# Tuning a nanobody against the bacterial protease Prp

The target is Prp, a bacterial ribosomal-processing cysteine protease: MIRIATNGLTACQITGHAGYAPKGSDIVCAAVTGIWIGLGFSLEAHSDCLIDVKEIDDGYTMTISHPDASSDLLMKAFITSVSVIADSYPKHIKVITS

The starting binder is a 116-residue nanobody (VHH): EVQLVESGGGLVQAGGSLGLSCSASGLDFDDATFGWYRQAPGKQREFVARILQDERENYADTVKGRFTISRDNAKNTVYLQMNSLKPEDTAVYYCSSLDIFLRRYWGQGTLVTVSS

This is the structural model for those sequences.
């Protein structure tokens, strides 16, 4: 299962594996990975914030320093996007908002 | 090993100009986003300018119209042209890269001092 945890605006974490299909053929992992990378580059393109991405034991964390209105909107768009995928694959993705 | 090396820092009078360069090695330059950040004494590091893989540019409001970021993919080099410099622009300027896997790398920084 992929676990996506966020405080809503300035931090998000992705851990685990979807386990939908073998590595390289897992469309659920690919969808989440694409949304994650898309968030990072959208923040770089459209916000003045500073993102920091760190590898952790079973995933990645992203933190946003100096958030602004654009980064707030992009984080909301990210949460919406991963929540849509989680609704379609509830056995493979869980989103945790705090 | 990724290396980012800034150069071009120095002392300049207010209203003057200064050009910074950042030489990059050990990464796929064409696929990376590059940026300049600065840190003044006692302050947090802040965004100055970014240039994306497709050369779209983004600037902090405090530098718009005065600073220009550019990249030369043939030379693996990123530039920051700083015009109309103010004492408030005094900082250590850091080059940064973000690769297609969101791995961030930093240079060691170059000091820019703007005297009144």
């Amino acid at each position: 299962m992929i676990r996506i945890a966020t405080n809503g605006l300035t931090a998000c974490q992705i851990t685990g594996h979807a386990g939908y299909a073998p590595k390289g053929s897992d469309i659920v992992c690919a969808a989440v990975t694409g949304i994650w990378i898309g968030l990072g580059f959208s923040l770089e393109a459209h916000s003045d914030c500073l993102i920091d991405v760190k590898e952790i034991d079973d995933g990645y964390t992203m933190t946003i320093s100096h958030p602004d209105a654009s980064s707030d909107l992009l984080m909301k768009a990210f949460i919406t996007s991963v929540s849509v995928i989680a609704d379609s694959y509830p056995k493979h993705i869980k989103v945790i908002t705090s | 090993e990724v290396q980012l090396v800034e150069s071009g820092g120095g002392l300049v009078q207010a209203g003057g100009s200064l050009g910074l360069s950042c030489s990059a090695s050990g990464l796929d330059f064409d696929d990376a986003t590059f940026g300049w950040y600065r840190q003044a004494p006692g302050k947090q590091r802040e965004f100055v300018a970014r240039i994306l893989q497709d050369e779209r540019e983004n600037y902090a409001d405090t530098v718009k119209g005065r600073f220009t970021i550019s990249r030369d993919n043939a030379k693996n080099t990123v530039y920051l042209q700083m015009n109309s410099l103010k004492p408030e622009d005094t900082a250590v300027y850091y080059c940064s890269s973000l690769d297609i896997f969101l791995r961030r790398y930093w240079g060691q920084g170059t000091l820019v001092t703007v005297s009144s």

The site on Prp runs from a helix carrying Ile37, Gly40, Phe41, Glu44, Ala45 and His46, through a loop at Ser47 to Cys49, into a strand carrying Leu50, Ile51 and Val53. The binder's CDR3 lies against the helix and strand, while CDR2 meets the helix end and the loop. Binder Arg50 and Arg104 form salt bridges with Prp Glu44, and framework residues reach Prp Asp48, Leu50 and His66.

Numbering is sequential along each chain and follows no antibody scheme. All structures and binding effects here are computed predictions, not measurements. Each variant is built on and compared with the reference, the best design so far.

## 1. Leu98Ser

Binder Leu98, in CDR3, rests against Prp Glu44. Replacing it with serine is expected to reduce affinity sharply. The variant cannot be placed reliably on the target, but a small hydroxyl side chain probably leaves a gap where leucine covered the glutamate's aliphatic stem.

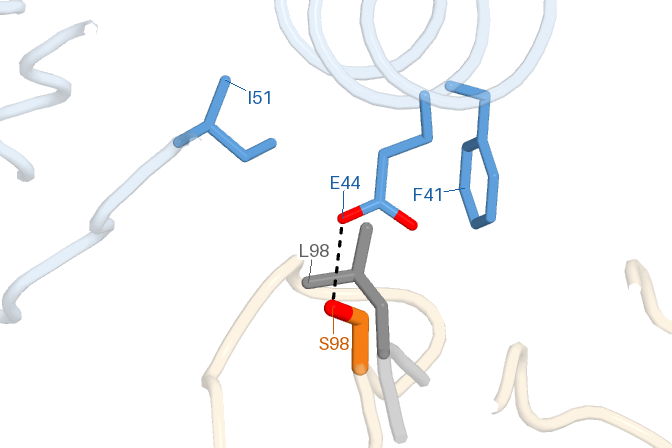
Leu98Ser, with the old side chain in gray, the new one in orange, and Prp Phe41, Glu44 and Ile51 in blue. Each close-up shows one of several predicted models, with close polar atoms joined by dashes; some don't hold up in repeat predictions, and the text doesn't count them.

## 2. Ile100Leu, Leu102Val and Arg104Tyr

In CDR3, Ile100 grazes Prp Ile37 and Phe41, and Leu102 sits against Prp Gly40, Phe41 and Val53. Arg104, besides its salt bridge, lies along Prp Leu50 and hydrogen-bonds to the Ile51 backbone. Together the substitutions are expected to reduce affinity greatly. No dependable pose emerges. Tyrosine cannot keep the charge pair and valine has less reach than leucine, though the blame cannot be apportioned.

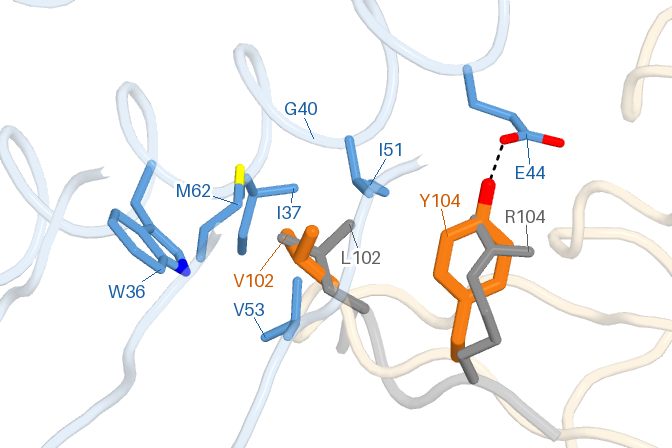
Leu102Val and Arg104Tyr near Prp Gly40, Glu44, Ile51 and Val53.

## 3. Leu102Met

Methionine replaces the binder leucine that spans Prp's helix and strand at Gly40, Phe41 and Val53. A large loss of affinity is predicted, and the binding geometry becomes uncertain. Hydrophobicity alone seems insufficient here, perhaps because a flexible, unbranched chain fits less well than leucine's forked tip.

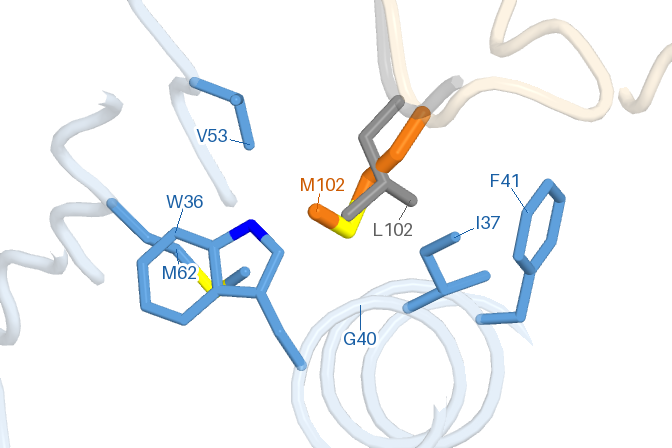
Leu102Met among Prp Ile37, Gly40, Phe41 and Val53.

## 4. Thr33Asp, Arg56Lys and Asp99Ala

These binder residues, one from each CDR, make only glancing contacts: Thr33 with Prp Phe41 and Glu44, Arg56 with His46, and Asp99 with Phe41. The combination is expected to reduce affinity. There is no trustworthy complex to inspect. Repulsion between the new Asp33 and Prp Glu44 is plausible, but this variant does not isolate it.

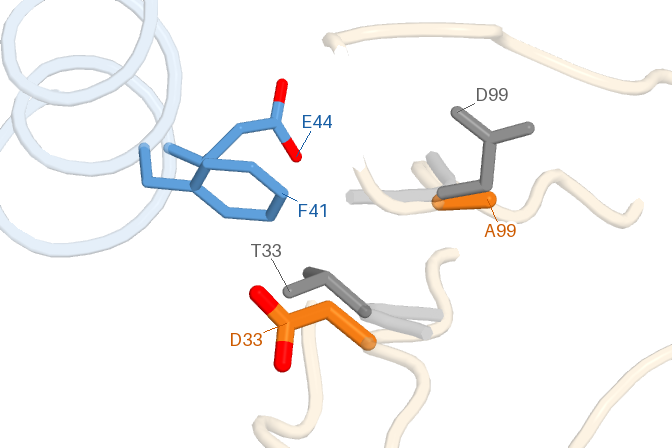
Thr33Asp and Asp99Ala with Prp Phe41 and Glu44.

## 5. Arg56Ser

Arg56 in CDR2 just brushes Prp His46. With serine there, predicted affinity is essentially unchanged, and the reference stays. Serine makes no lasting target contact, suggesting that the arginine's length and charge add little.

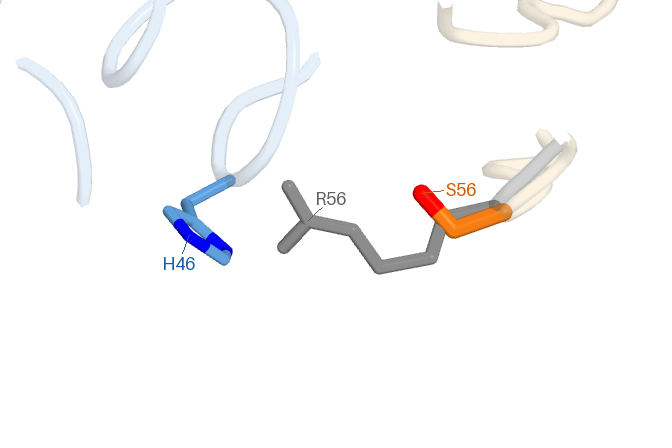
Arg56Ser beside Prp His46.

## 6. Asp99Asn

This substitution neutralizes a CDR3 residue at the fringe of Prp Phe41 while keeping its shape. It is expected to leave affinity about the same and is not adopted. Asparagine keeps the faint contact, so the negative charge appears dispensable.

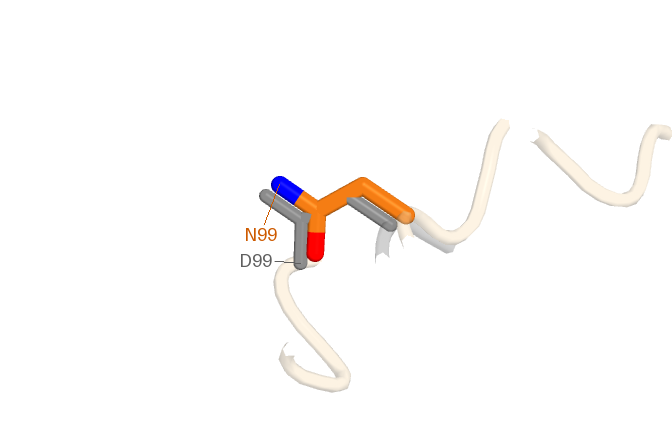
Close-up of Asp99Asn in the binder.

## 7. Ile100Phe, Leu102Phe and Arg104Phe

Phenylalanines replace binder Ile100, which skims the Prp helix, Leu102, which lies between helix and strand, and Arg104, which pairs with Prp Glu44. This set is expected to reduce affinity severely, and it yields no well-defined binding mode. Rings may be too bulky here, and phenylalanine cannot reproduce arginine's polar interactions.

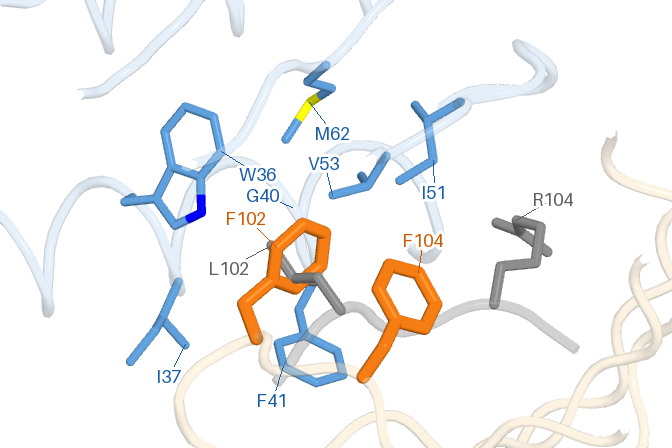
Leu102Phe and Arg104Phe near Prp Trp36, Phe41, Ile51 and Val53.

## 8. Leu52Val, Arg56Ile and Arg104Lys

In CDR2, Leu52 contacts Prp Ala45 and Arg56 lightly meets His46, while Arg104 in CDR3 engages Prp Glu44, Leu50 and Ile51. Predicted affinity falls steeply, and the pose is unresolved. Lysine retains the charge but lacks the flat guanidinium group and its hydrogen-bonding geometry. That could matter, as could the shorter side chain at position 52.

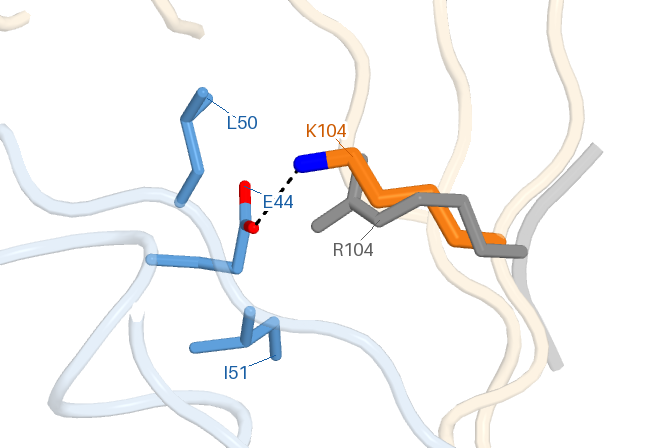
Arg104Lys with Prp Glu44, Leu50 and Ile51.

## 9. Arg56Lys

Lysine now replaces binder Arg56, at the edge of Prp His46, on its own. No appreciable change in affinity is expected, and the starting design remains the reference. Lysine finds no stable partner on Prp. Its neutral effect suggests that the loss in variant 4 involves Thr33Asp, Asp99Ala or both.

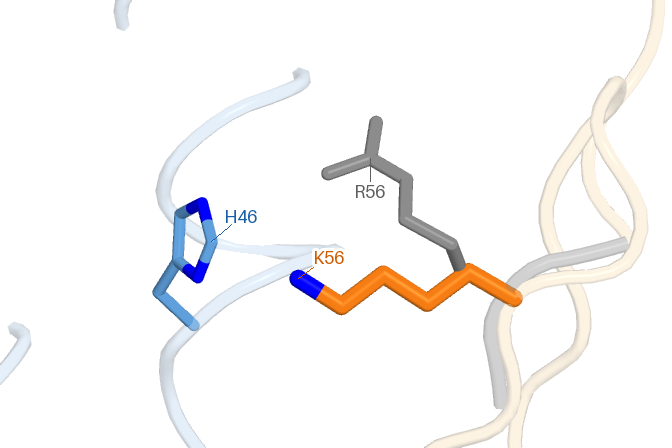
Arg56Lys beside Prp His46.

## 10. Leu102Phe

Here the only substitution is an aromatic ring for binder Leu102, against Prp Gly40, Phe41 and Val53. It is expected to reduce affinity markedly. Without a reliable pose, crowding is only an inference, but the space beside the glycine may admit a leucine and not a rigid ring. This substitution alone could account for variant 7.

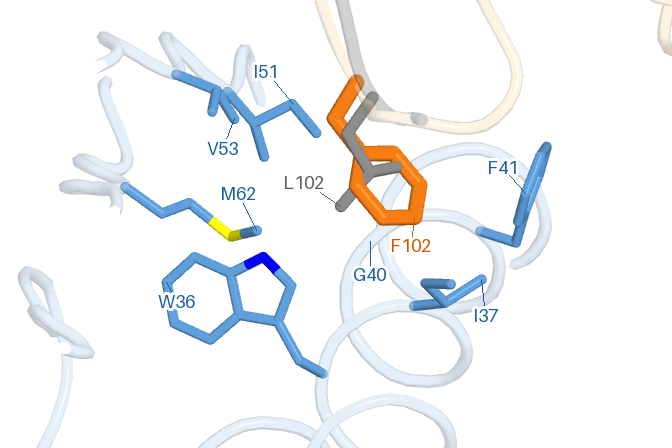
Leu102Phe among Prp Trp36, Gly40, Phe41 and Val53.

## 11. Thr33Ala

Thr33 in CDR1 makes marginal contact with Prp Phe41 and Glu44. Trimming it to alanine is expected to enhance affinity greatly, and this variant becomes the reference. Ala33 now sits firmly against Prp Phe41, and binder Leu98 gains contact with the same residue. Removing threonine's branched, partly polar side chain probably lets the binder close in around the ring.

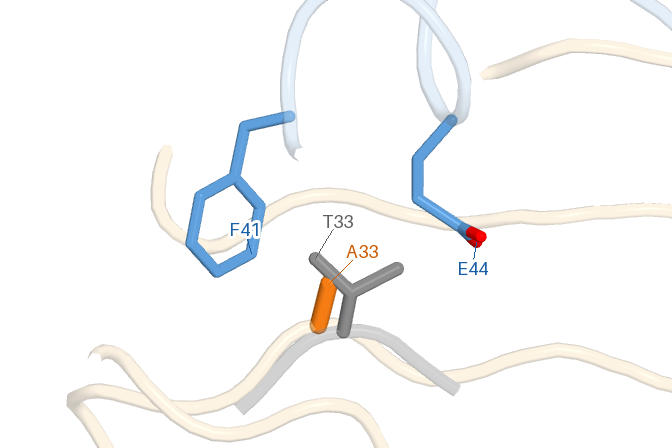
Thr33Ala with Prp Phe41 and Glu44.

## 12. Leu52Met, Asp99Asn and Ile100Arg

Binder Leu52 rests on Prp Ala45, while Asp99 skims Prp Phe41 and Ile100 skims Ile37 and Phe41. The combination is expected to enhance affinity, so all three substitutions join Ala33 in the reference. Met52 reaches Prp Glu44 as well as Ala45, and binder Leu102 adds Prp Ile37. Asn99 and Arg100 stay peripheral. Methionine's longer reach is an attractive explanation, although the three effects are not separated.

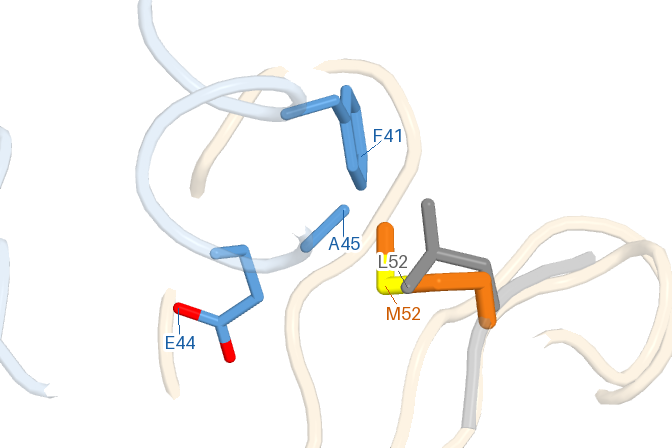
Leu52Met with Prp Phe41, Glu44 and Ala45.

## 13. Asn99Lys

Binder Asn99 has only a faint contact with Prp Phe41. Lysine in its place is expected to reduce affinity strongly. Its own contact is just as faint, but binder Ala33 loses its packing with Phe41 and binder Phe101 meets Prp Ile37. A long cationic side chain next to Arg100 may rearrange CDR3 and disturb the neighboring fit.

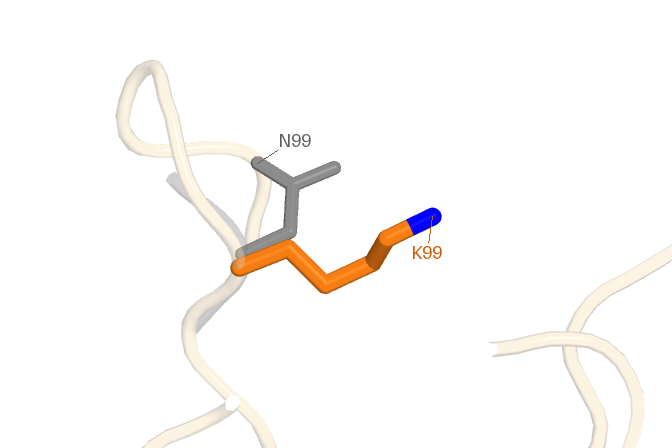
Close-up of Asn99Lys in the binder.

## 14. Leu102Ile

In the reference, Leu102 touches Prp Ile37, Gly40, Phe41 and Val53. Its isomer is expected to reduce affinity. Ile102 trades Prp Ile37 for Trp36, and binder Leu98 picks up Prp Ile51. These contacts do not readily explain the loss, though branching nearer the backbone may suit the site less well.

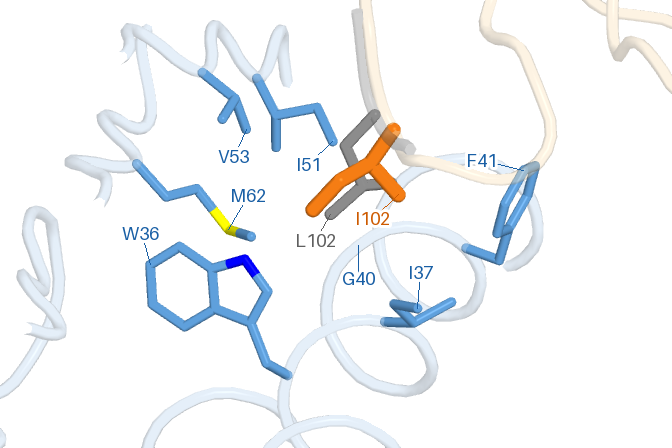
Leu102Ile among Prp Trp36, Ile37, Gly40, Phe41 and Val53.

## 15. Asn58His

Asn58 in CDR2 hydrogen-bonds to the backbone of Prp Ser47. Histidine is expected to enhance affinity and is carried into the reference. It keeps that bond, adds one to Prp Asp48, and lies against Ala45, His46 and Ser47. The imidazole probably helps by preserving asparagine's polar role while offering a broader surface to the end of the helix.

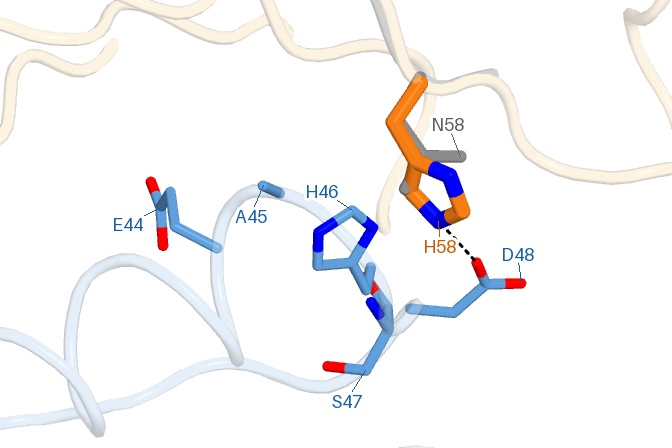
Asn58His beside Prp Ala45, His46, Ser47 and Asp48.

## 16. Tyr59Ser

Tyr59 in CDR2 only grazes Prp Asp48. Serine leaves predicted affinity much the same and is not retained. It has no persistent target contact. Binder His58 gains a hydrogen bond to the Prp Ala45 backbone but loses packing with His46 and Ser47, changes that may offset each other.

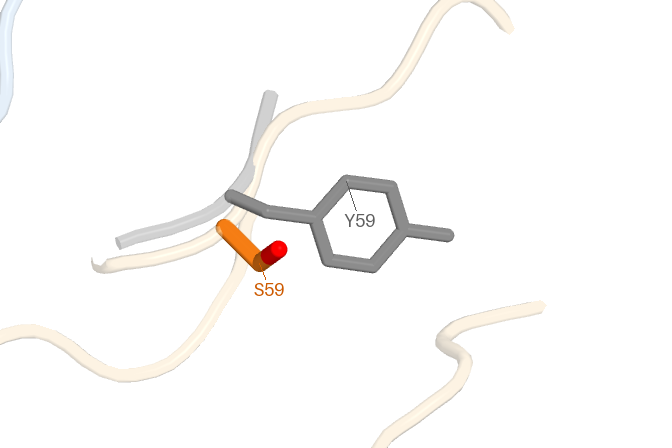
Close-up of Tyr59Ser in the binder.

## 17. Met52Val

In the current reference, Met52 stretches across Prp Phe41, Glu44 and Ala45. Shortening it to valine is expected to reduce affinity. Only the Ala45 contact survives, which supports the idea that this position benefits from reach along the helix.

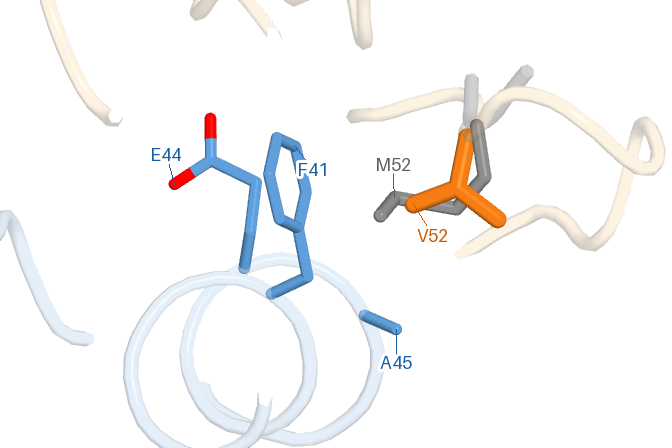
Met52Val with Prp Phe41, Glu44 and Ala45.

## 18. Tyr59Arg

Arginine replaces the binder tyrosine that lightly touches Prp Asp48. Affinity is expected to stay about level, so the reference is unchanged. Arg59 also just skims the aspartate and forms no salt bridge, so a nearby opposite charge is apparently not enough.

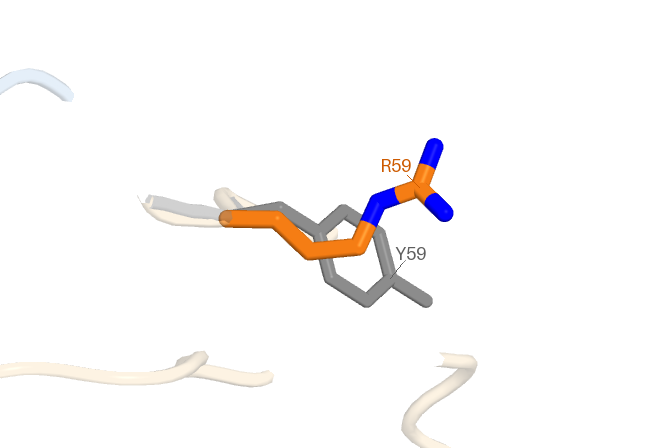
Close-up of Tyr59Arg in the binder.

## The resulting design

Variant 15 is the best overall, with predicted affinity far above that of the start. It carries Thr33Ala, Leu52Met, Asn58His, Asp99Asn and Ile100Arg.

Its sequence is: EVQLVESGGGLVQAGGSLGLSCSASGLDFDDAAFGWYRQAPGKQREFVARIMQDEREHYADTVKGRFTISRDNAKNTVYLQMNSLKPEDTAVYYCSSLNRFLRRYWGQGTLVTVSS

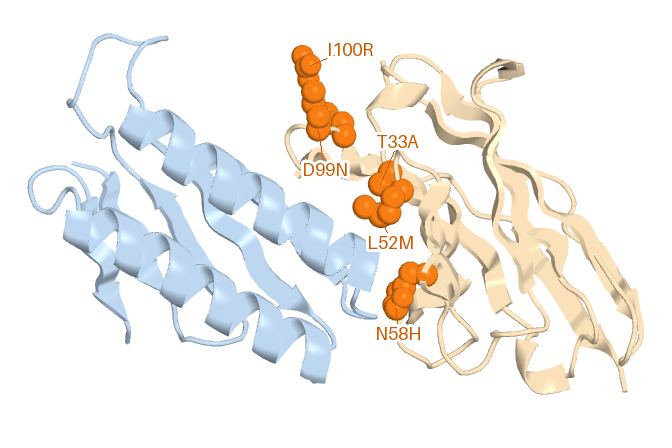
The final complex, with Prp in pale blue, the binder in pale orange, and side chains that differ from the start as orange spheres.

## What Prp wants from a binder

The predictions favor a closely fitted nonpolar surface around Prp Phe41: a small alanine at binder position 33, a long methionine at 52, and leucines at 98 and 102, with binder Gln53 also contacting that phenylalanine. Position 102 appears especially sensitive to shape, since methionine, phenylalanine and isoleucine each lower predicted affinity.

On the polar side, the favored design keeps binder Arg50 and Arg104 paired with Prp Glu44 and hydrogen-bonded to the target backbone, and places His58 against Prp Ala45 to Asp48. Arg104 is replaced only in combinations, all with large predicted losses, and Arg50 is never varied. Also untested are the framework contacts: Tyr37 and Trp106 with Prp Leu50, Phe47 with Prp Asp48, and Gln44 and Arg45 with Prp His66.

Binder positions 56 and 59 tolerate the single substitutions tried but gain nothing from them. The predictions argue against serine at 98, valine at 52, lysine at 99 beside Arg100, and reshaping Leu102. More tentatively, they disfavor giving up Arg104 or placing an acid at position 33, close to Prp Glu44.